# Designing a minibinder for pyridoxamine 5'-phosphate oxidase

This site on pyridoxamine 5'-phosphate oxidase from Microbacteriaceae mixes two kinds of chemistry. Leucine, valine and proline side chains offer a nonpolar surface, while arginines and acidic residues lie around it. A binder has to cover the former without stranding the charges of the latter.

Target sequence: MNPLSAALPEAEWSPQGPVLELPDDQSWERLRERSLGHLGVSVDGQPEIYPVNYVCDRQTVLFRTAAGEKLRDLMINRRVAFEVDAEVENGTWSVVVSGRASVLPEEPPLSVELRDSMPPWIPTQEAIWVCIVAEHIRGRQFEHHLPIGRI

Starting minibinder, 94 residues: SEEAEEEAEIIPSFISSVKDQLERLAEELEGNGDDEEERKYIIFYARILLETVIDYIEDVKELMASGDVDEDELQELLEELEALKEALKSIINN

Backbone model:
């Protein structure tokens, strides 16, 4: 049993199998291993989802954007959700960060390793950096199959 | 008032998240505080957290003025946020 699911004593039925709650540290590790996520914003009750290339440094999600609709929405409502998922051999995991986005006044001091992990900035327009400070993180893993030999 | 209740429930999670991040920054400062580049790095993240903590302090004050949520509970949250604010300022000014 996942210790973090103690407050949720029963897994909900899923056609993909049981749902496992990931400890917060494991959820952050999953984010640090990927580079594409989905930013959820809401303006006047209208949700929008944008794909973003990001890095996760410590417990902060960082991404670049150009001026446009995505940036405008963030300036109106800084409350965001940020989601990453991936398929793995035995199932699928999903991590959602809920938090606040802030436009940075300058480029963050990323390590060379982290900066090199990002795709080149395209388009050639001036990049605007955004950070997400987490209020809550929730990772879940869905097991697709039961091991052979079990009832 | 549903929105006020939801806001009040989010703030403890934020406080817990900031406490975790503050602990990690303090550990990094203790281990790498002599390195000017590492100190800049630590201060950058402390400033991001501080800005967000200040936002939440304002949110709590707005909730207190609305009267939709238990003021004793909100006062406790405000005190925790103010303590986080001072701890972050200490890191930034170190």
């Amino acid at each position: 049993m996942n210790p973090l699911s103690a407050a949720l004593p029963e897994a909900e039925w899923s056609p993909q199998g049981p749902v496992l709650e990931l400890p917060d540290d494991q959820s952050w590790e999953r984010l640090r291993e990927r580079s594409l996520g989905h930013l959820g914003v809401s303006v006047d009750g209208q949700p929008e989802i944008y794909p973003v290339n990001y890095v996760c440094d410590r417990q902060t999600v960082l991404f670049r954007t150009a001026a446009g609709e995505k940036l405008r929405d963030l300036m109106i409502n800084r409350r965001v959700a940020f989601e990453v998922d991936a398929e793995v051999e035995n199932g699928t995991w999903s991590v959602v960060v809920s938090g606040r986005a802030s436009v940075l006044p300058e480029e963050p001091p990323l390590s060379v390793e982290l900066r090199d992990s990002m795709p080149p900035w395209i388009p050639t327009q001036e990049a605007i950096w955004v950070c997400i400070v987490a209020e809550h993180i929730r990772g879940r893993q869905f097991e697709h199959h039961l091991p052979i030999g079990r009832i | 008032s549903e929105e006020a209740e939801e806001e009040a429930e989010i703030i403890p999670s934020f406080i817990s998240s900031v406490k975790d991040q503050l602990e990690r920054l303090a550990e990094e400062l203790e281990g790498n505080g002599d390195d000017e580049e590492e100190r800049k790095y630590i201060i950058f993240y402390a400033r991001i957290l501080l800005e967000t903590v200040i936002d939440y302090i304002e949110d709590v004050k707005e909730l207190m003025a609305s009267g939709d949520v238990d003021e004793d509970e909100l006062q406790e949250l405000l005190e925790e946020l103010e303590a986080l604010k001072e701890a972050l300022k200490s890191i930034i000014n170190n």

Structures and outcomes here are computed rather than measured, so every statement about binding is a prediction from a modeled interface. The binder meets the target with helices 1 and 2. Mutations always refer to the binder, and each variant is made from and compared with the parent, the best design up to that point.

## 1. F44E/Y45N/I48E

The predicted interaction between the target and this variant suffers greatly. In the parent's helix 2, F44 rests against target L104, P108 and P109, I48 meets target L104 and C131, and Y45 lies against target D57 and T60, hydrogen bonding to D57. The variant cannot be placed reliably. Carboxylates are costly to bury against nonpolar groups, a likely cause, although the mutations are not separated.

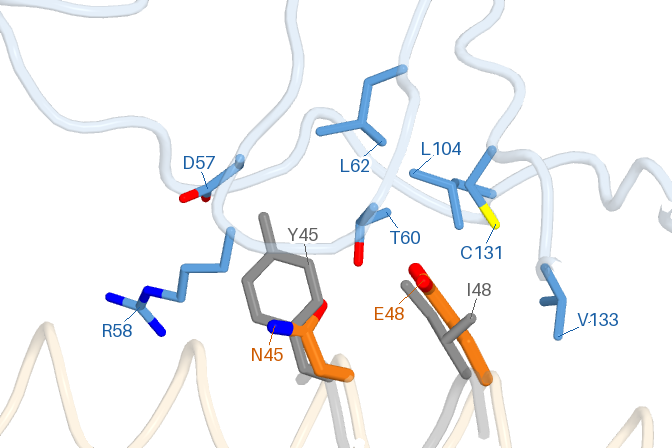
I48E and Y45N near target D57, T60, L104 and C131, with old side chains gray, new ones orange and target residues blue. These views use one predicted model apiece and draw its polar contacts as dashes; the description keeps to bonds found in a majority of the models.

## 2. F44I

With the parent as the baseline, F44I lowers predicted affinity. The ring that covers target L104, P108 and P109 becomes a shorter, branched side chain, and the binding mode is left uncertain. Hydrophobicity alone seems insufficient here, perhaps because a flat aromatic face suits the proline rings better.

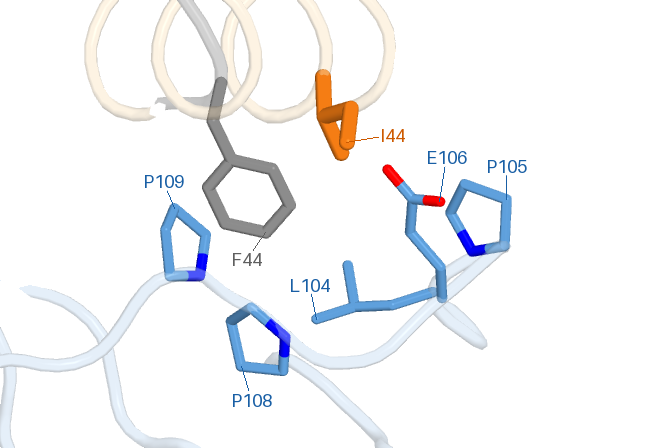
F44I beside target L104, P108 and P109.

## 3. K61E

Introduced into the parent, K61E produces no net change in modeled binding. Neither lysine nor glutamate at this helix 2 position keeps in contact with the target, which may be why reversing the charge matters little. Binder S13 gains a hydrogen bond to the backbone of target E135, without evident benefit. The starting design remains the parent.

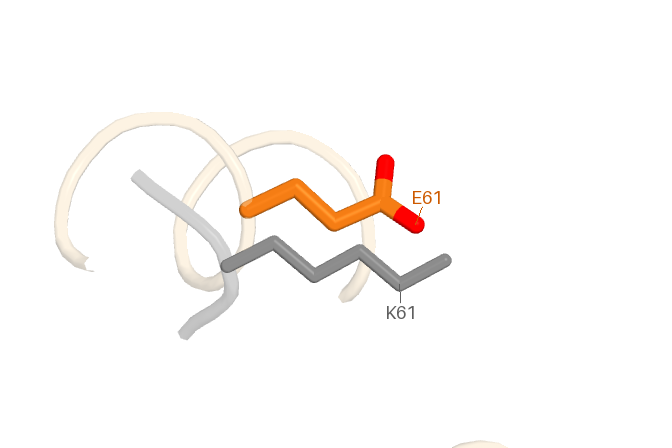
K61E, with no target residue close enough to be drawn.

## 4. I10L/E51R/D55S

For this variant, predicted binding is lower. In the parent, I10 on helix 1 touches target E135, while on helix 2 E51 grazes target S102 and D55 forms a salt bridge with target R78. No dependable pose emerges for the variant. Removing two acids and adding an arginine plausibly makes helix 2 a poorer partner for R78, though I10L may also contribute.

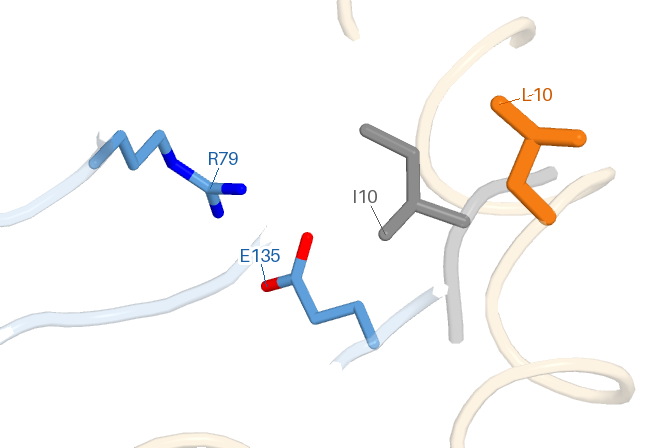
I10L near target R79 and E135, with the variant laid onto the parent's pose.

## 5. E7K/L25K/E28M

Modeled binding after these helix 1 mutations is worse than the parent's, and the complex is poorly defined. Binder E7 and E28 originally pair with target R100 and R58, respectively, and neither lysine nor methionine can do so. The lysine at 7 may be repelled by R100. Binder L25 has no lasting target contact, so a charge there could instead disturb the binder's own fold.

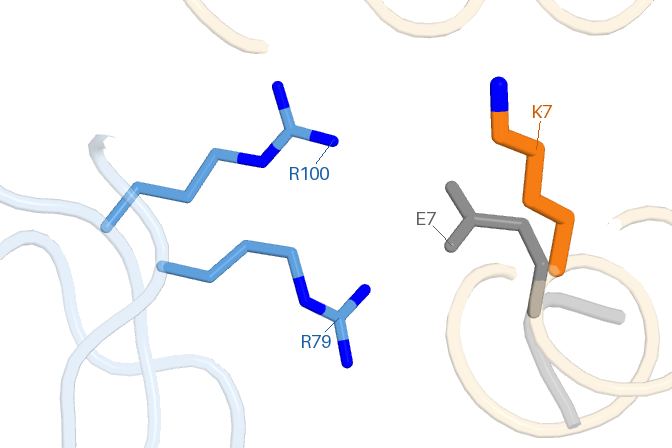
E7K near target R79 and R100.

## 6. S17T/F44L/D55E

This variant is predicted to be affinity-lowering. In the parent, S17 on helix 1 hydrogen bonds to the backbone of target A134, F44 covers the target's proline-rich loop, and D55 pairs with target R78. Threonine keeps the hydroxyl and glutamate the charge, yet no trustworthy pose results. Losing the ring at 44 is a reasonable suspect given F44I, but it is not isolated here.

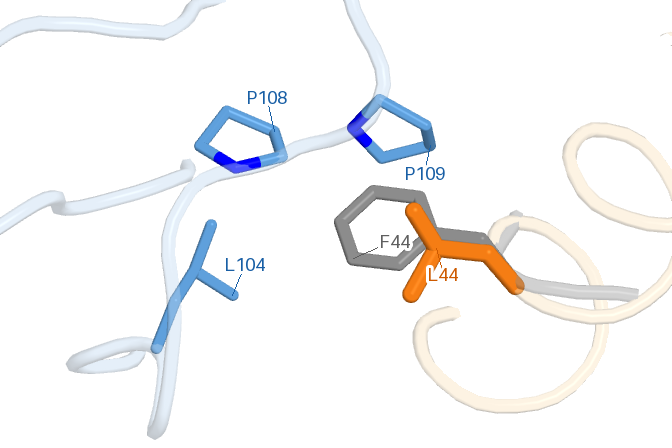
F44L near target L104, P108 and P109, with the variant laid onto the parent's pose.

## 7. E7D/E28V/Y56Q

The computed interaction with the target is essentially unaffected. The binder's salt bridges from 7 to target R100 and from 28 to target R58 disappear, leaving D7 brushing target R79 and V28 brushing R58. On helix 2, Q56 preserves the tyrosine's hydrogen bond to target E135 but gives up its packing and its bond to R100, while binder T52 now touches R100.

These two salt bridges thus appear dispensable, suggesting that their loss alone does not explain variant 5. The parent is retained.

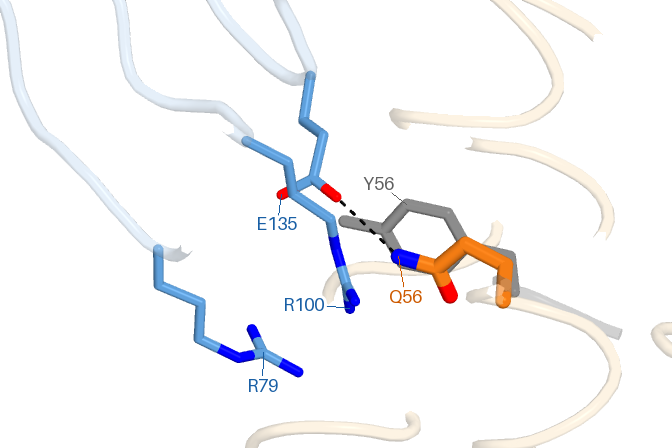
Y56Q among target R79, R100 and E135.

## 8. Y45E/T52I/Y56S

Relative to the parent, this variant lowers expected affinity, and its placement is unresolved. Glutamate replaces the tyrosine that hydrogen bonds to target D57, potentially setting two acids side by side. Serine is probably too short to reproduce Y56's bonds to target R100 and E135, and isoleucine adds bulk where T52 meets target V133. Any of these could contribute.

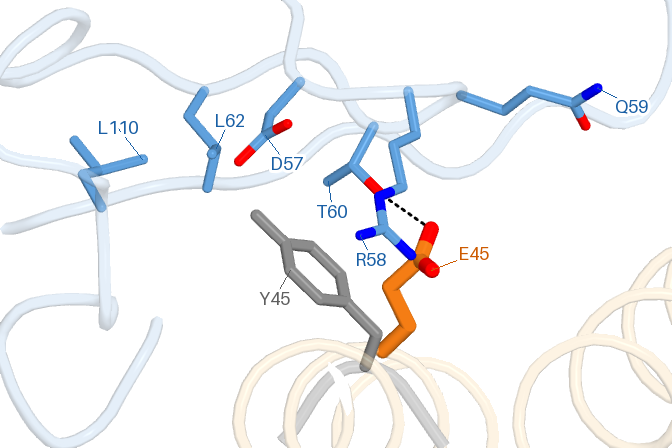
Y45E near target D57, R58, T60 and L62.

## 9. F14A

F14A produces a gain in predicted binding. Alanine at this helix 1 position still touches target E135, as the phenylalanine does. Binder S13 gains a hydrogen bond to the E135 backbone, and binder D20 gains one to target Q59. Removing a bulky ring may let the helix settle more comfortably against the target's strand. The S13 bond is unlikely to be the whole reason, since it also appears with K61E. F14A becomes the parent.

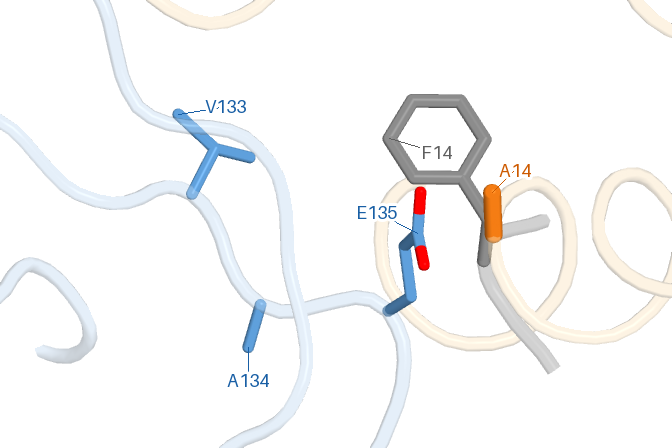
F14A beside target V133, A134 and E135.

## 10. S13N/R24Y/F44L

For this variant, modeled binding is much lower. It alters the serine bonded to the backbone of target E135, removes the arginine paired with target D25, and takes the aromatic ring away from target L104, P108 and P109. With no credible pose, the damage cannot be apportioned, though the result again fits a preference for phenylalanine at 44.

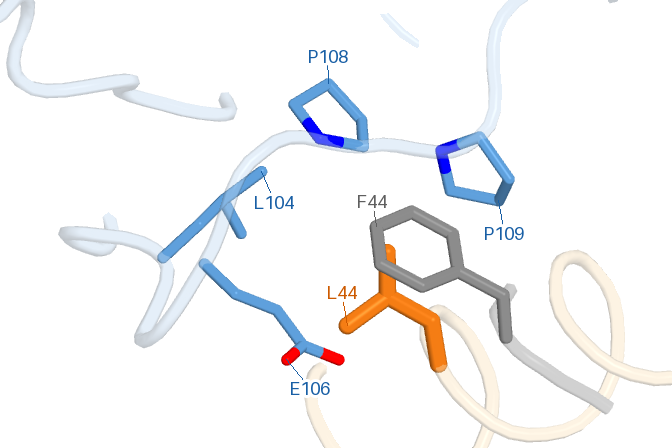
F44L near target L104, P108 and P109.

## 11. D20Y/D55Y/Y56H

Predicted binding after these mutations is worse than the parent's. Binder Y20 leans on target Q59 in place of the aspartate's hydrogen bond. Y55 touches and hydrogen bonds to target R78 but cannot form a salt bridge, a role that binder E51 picks up. H56 keeps its contacts with target E135 but not R100, and binder S17 no longer nestles against E135. The new contacts, including a hydrogen bond from E51 to target S102, apparently fail to repay these losses.

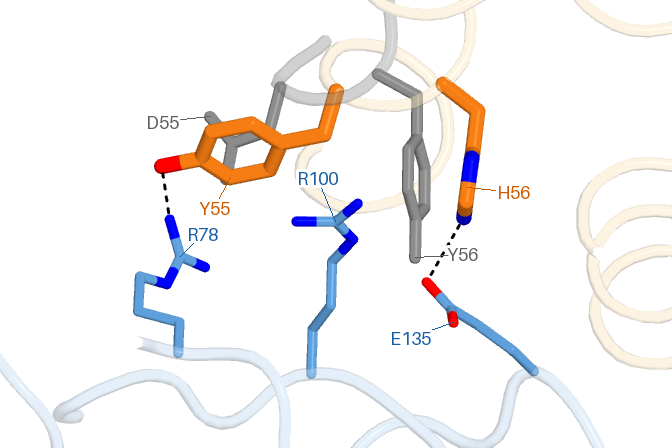
Y56H and D55Y with target R78, R100 and E135.

## 12. E7M/A14S/E28D

This variant is modeled as affinity-lowering. Position 7 makes only glancing contact in both this parent and the variant. D28 keeps the salt bridge to target R58 but loses the glutamate's packing, and S14 still touches target E135. Binder S13 loses its bond to the E135 backbone, and binder D20 and Q21 release target Q59, although Y41 gains contact with target D57. Helix 1 seems to sit less well, but no single mutation can be blamed.

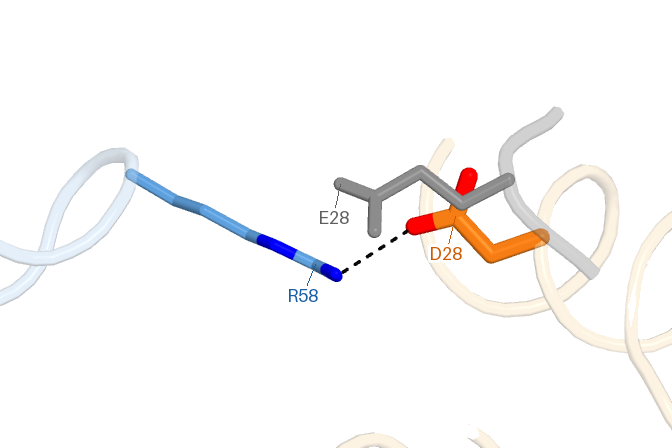
E28D beside target R58.

## 13. Q21T/Y41W/Y56N

The predicted interaction with the target suffers. The shorter T21 only skims target R58 and Q59, where glutamine lies against Q59. On helix 2, W41 touches target P109 just as this parent's tyrosine does, while N56 keeps the hydrogen bond to target E135 but loses the ring's packing. Binder I48 trades target L104 for V133. Poorer packing may outweigh new hydrogen bonds from binder S13 and E51 to target H136 and S102, respectively.

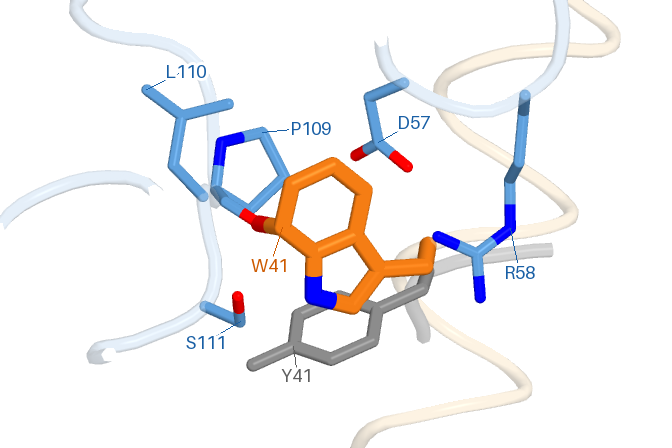
Y41W near target R58, P109 and S111.

## 14. A14H

Against the parent, A14H lowers computed affinity. Histidine still touches target E135, but binder S13, D20 and Q21 lose the same contacts as in variant 12. Gains along helix 2, including a salt bridge from binder D55 to target R100, do not appear to compensate. Alanine outperforms both histidine and phenylalanine, which suggests that a ring at 14 hinders the seating of helix 1.

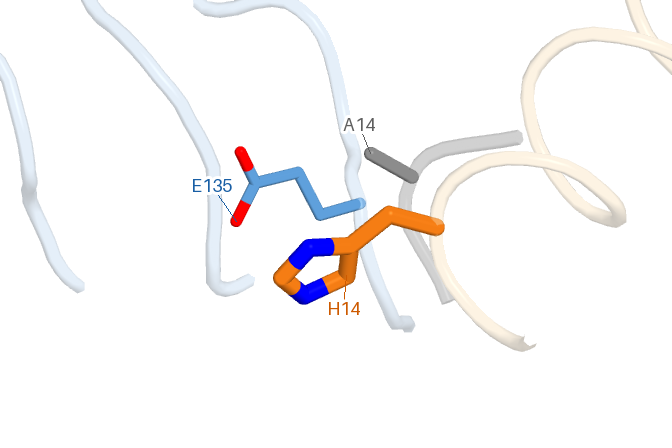
A14H beside target E135.

## 15. Y45V

Y45V produces no net change in predicted binding. Tyrosine hydrogen bonds to target D57 and lies against D57, R58 and T60, whereas valine scarcely reaches T60. Binder Y41 now touches D57 and hydrogen bonds to its backbone, possibly making up the difference. At target Q59, binder R24 gains contact and D20 loses its bond. Y45 therefore looks replaceable, at least with Y41 nearby. The parent stays F14A.

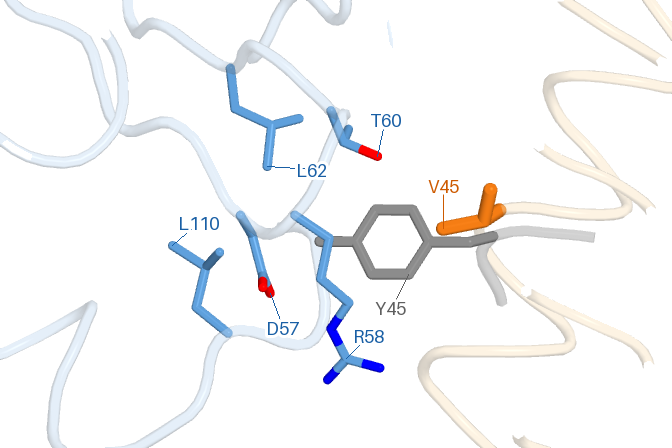
Y45V near target D57, R58 and T60.

## 16. A4L/S16R/Y41R

For this variant, predicted binding is much higher. Like the tyrosine, R41 lies against target P109, but it also hydrogen bonds to that residue's backbone and reaches target S111. Arginine suits such a loop, offering a long chain for packing and hydrogen bond donors at its tip. Binder Y45 also gains contact with target L62.

Positions 4 and 16 on helix 1 have no persistent target contact before or after, though leucine and arginine could stabilize the helix. Y41R is the most visible explanation, but it is not tested alone. All three mutations are carried forward.

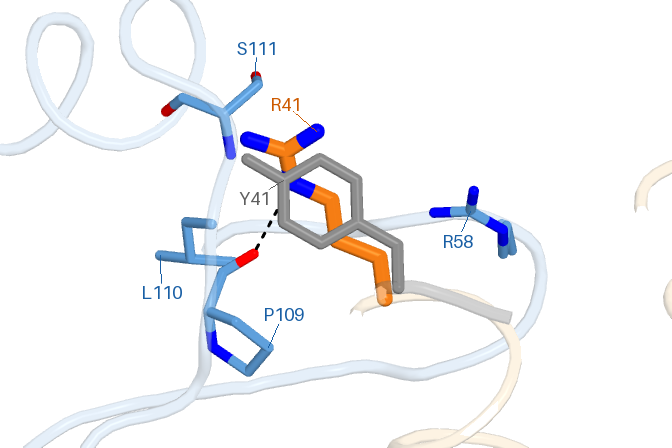
Y41R beside target P109, L110 and S111.

## The resulting design

The best design overall is A4L/F14A/S16R/Y41R. It is predicted to bind far better than the start, with a confidently modeled interface.

Final sequence: SEELEEEAEIIPSAIRSVKDQLERLAEELEGNGDDEEERKRIIFYARILLETVIDYIEDVKELMASGDVDEDELQELLEELEALKEALKSIINN

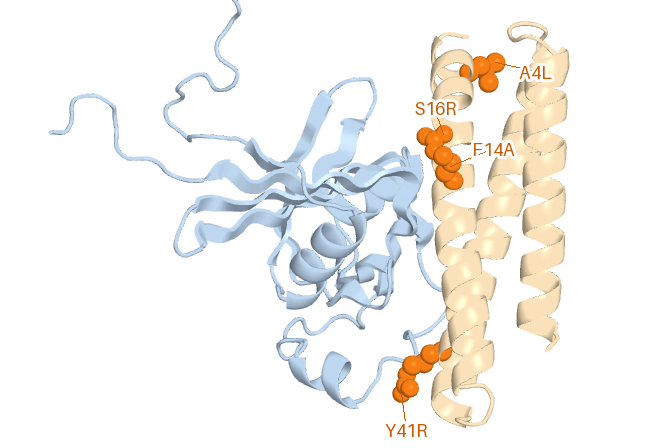
The final complex, with the target pale blue, the binder pale orange and side chains that differ from the start as orange spheres.

## What this target wants from a binder

On binder helix 2, the predictions favor an aromatic F44 against target L104, P108 and P109, next to a nonpolar I48 against target L104 and C131. They favor arginine at 41 for the target's P109 backbone and an acid at 55 for target R78, although the evidence at 41, 48 and 55 comes only from combined mutations.

On helix 1, they favor alanine at 14. In the best design, binder S13 and S17 bond to the backbone of target E135 and A134, while binder D20 and Q21 engage target Q59.

There is more freedom at binder 61, which tolerates charge reversal, at 45, which accepts valine, and at 7, 28 and 56, which together accept D, V and Q in the starting design. The clearest things to avoid are a ring at 14 and an aliphatic side chain at 44. Combined mutations also argue against placing acids on the target's nonpolar patch or like charges beside its arginines and D57.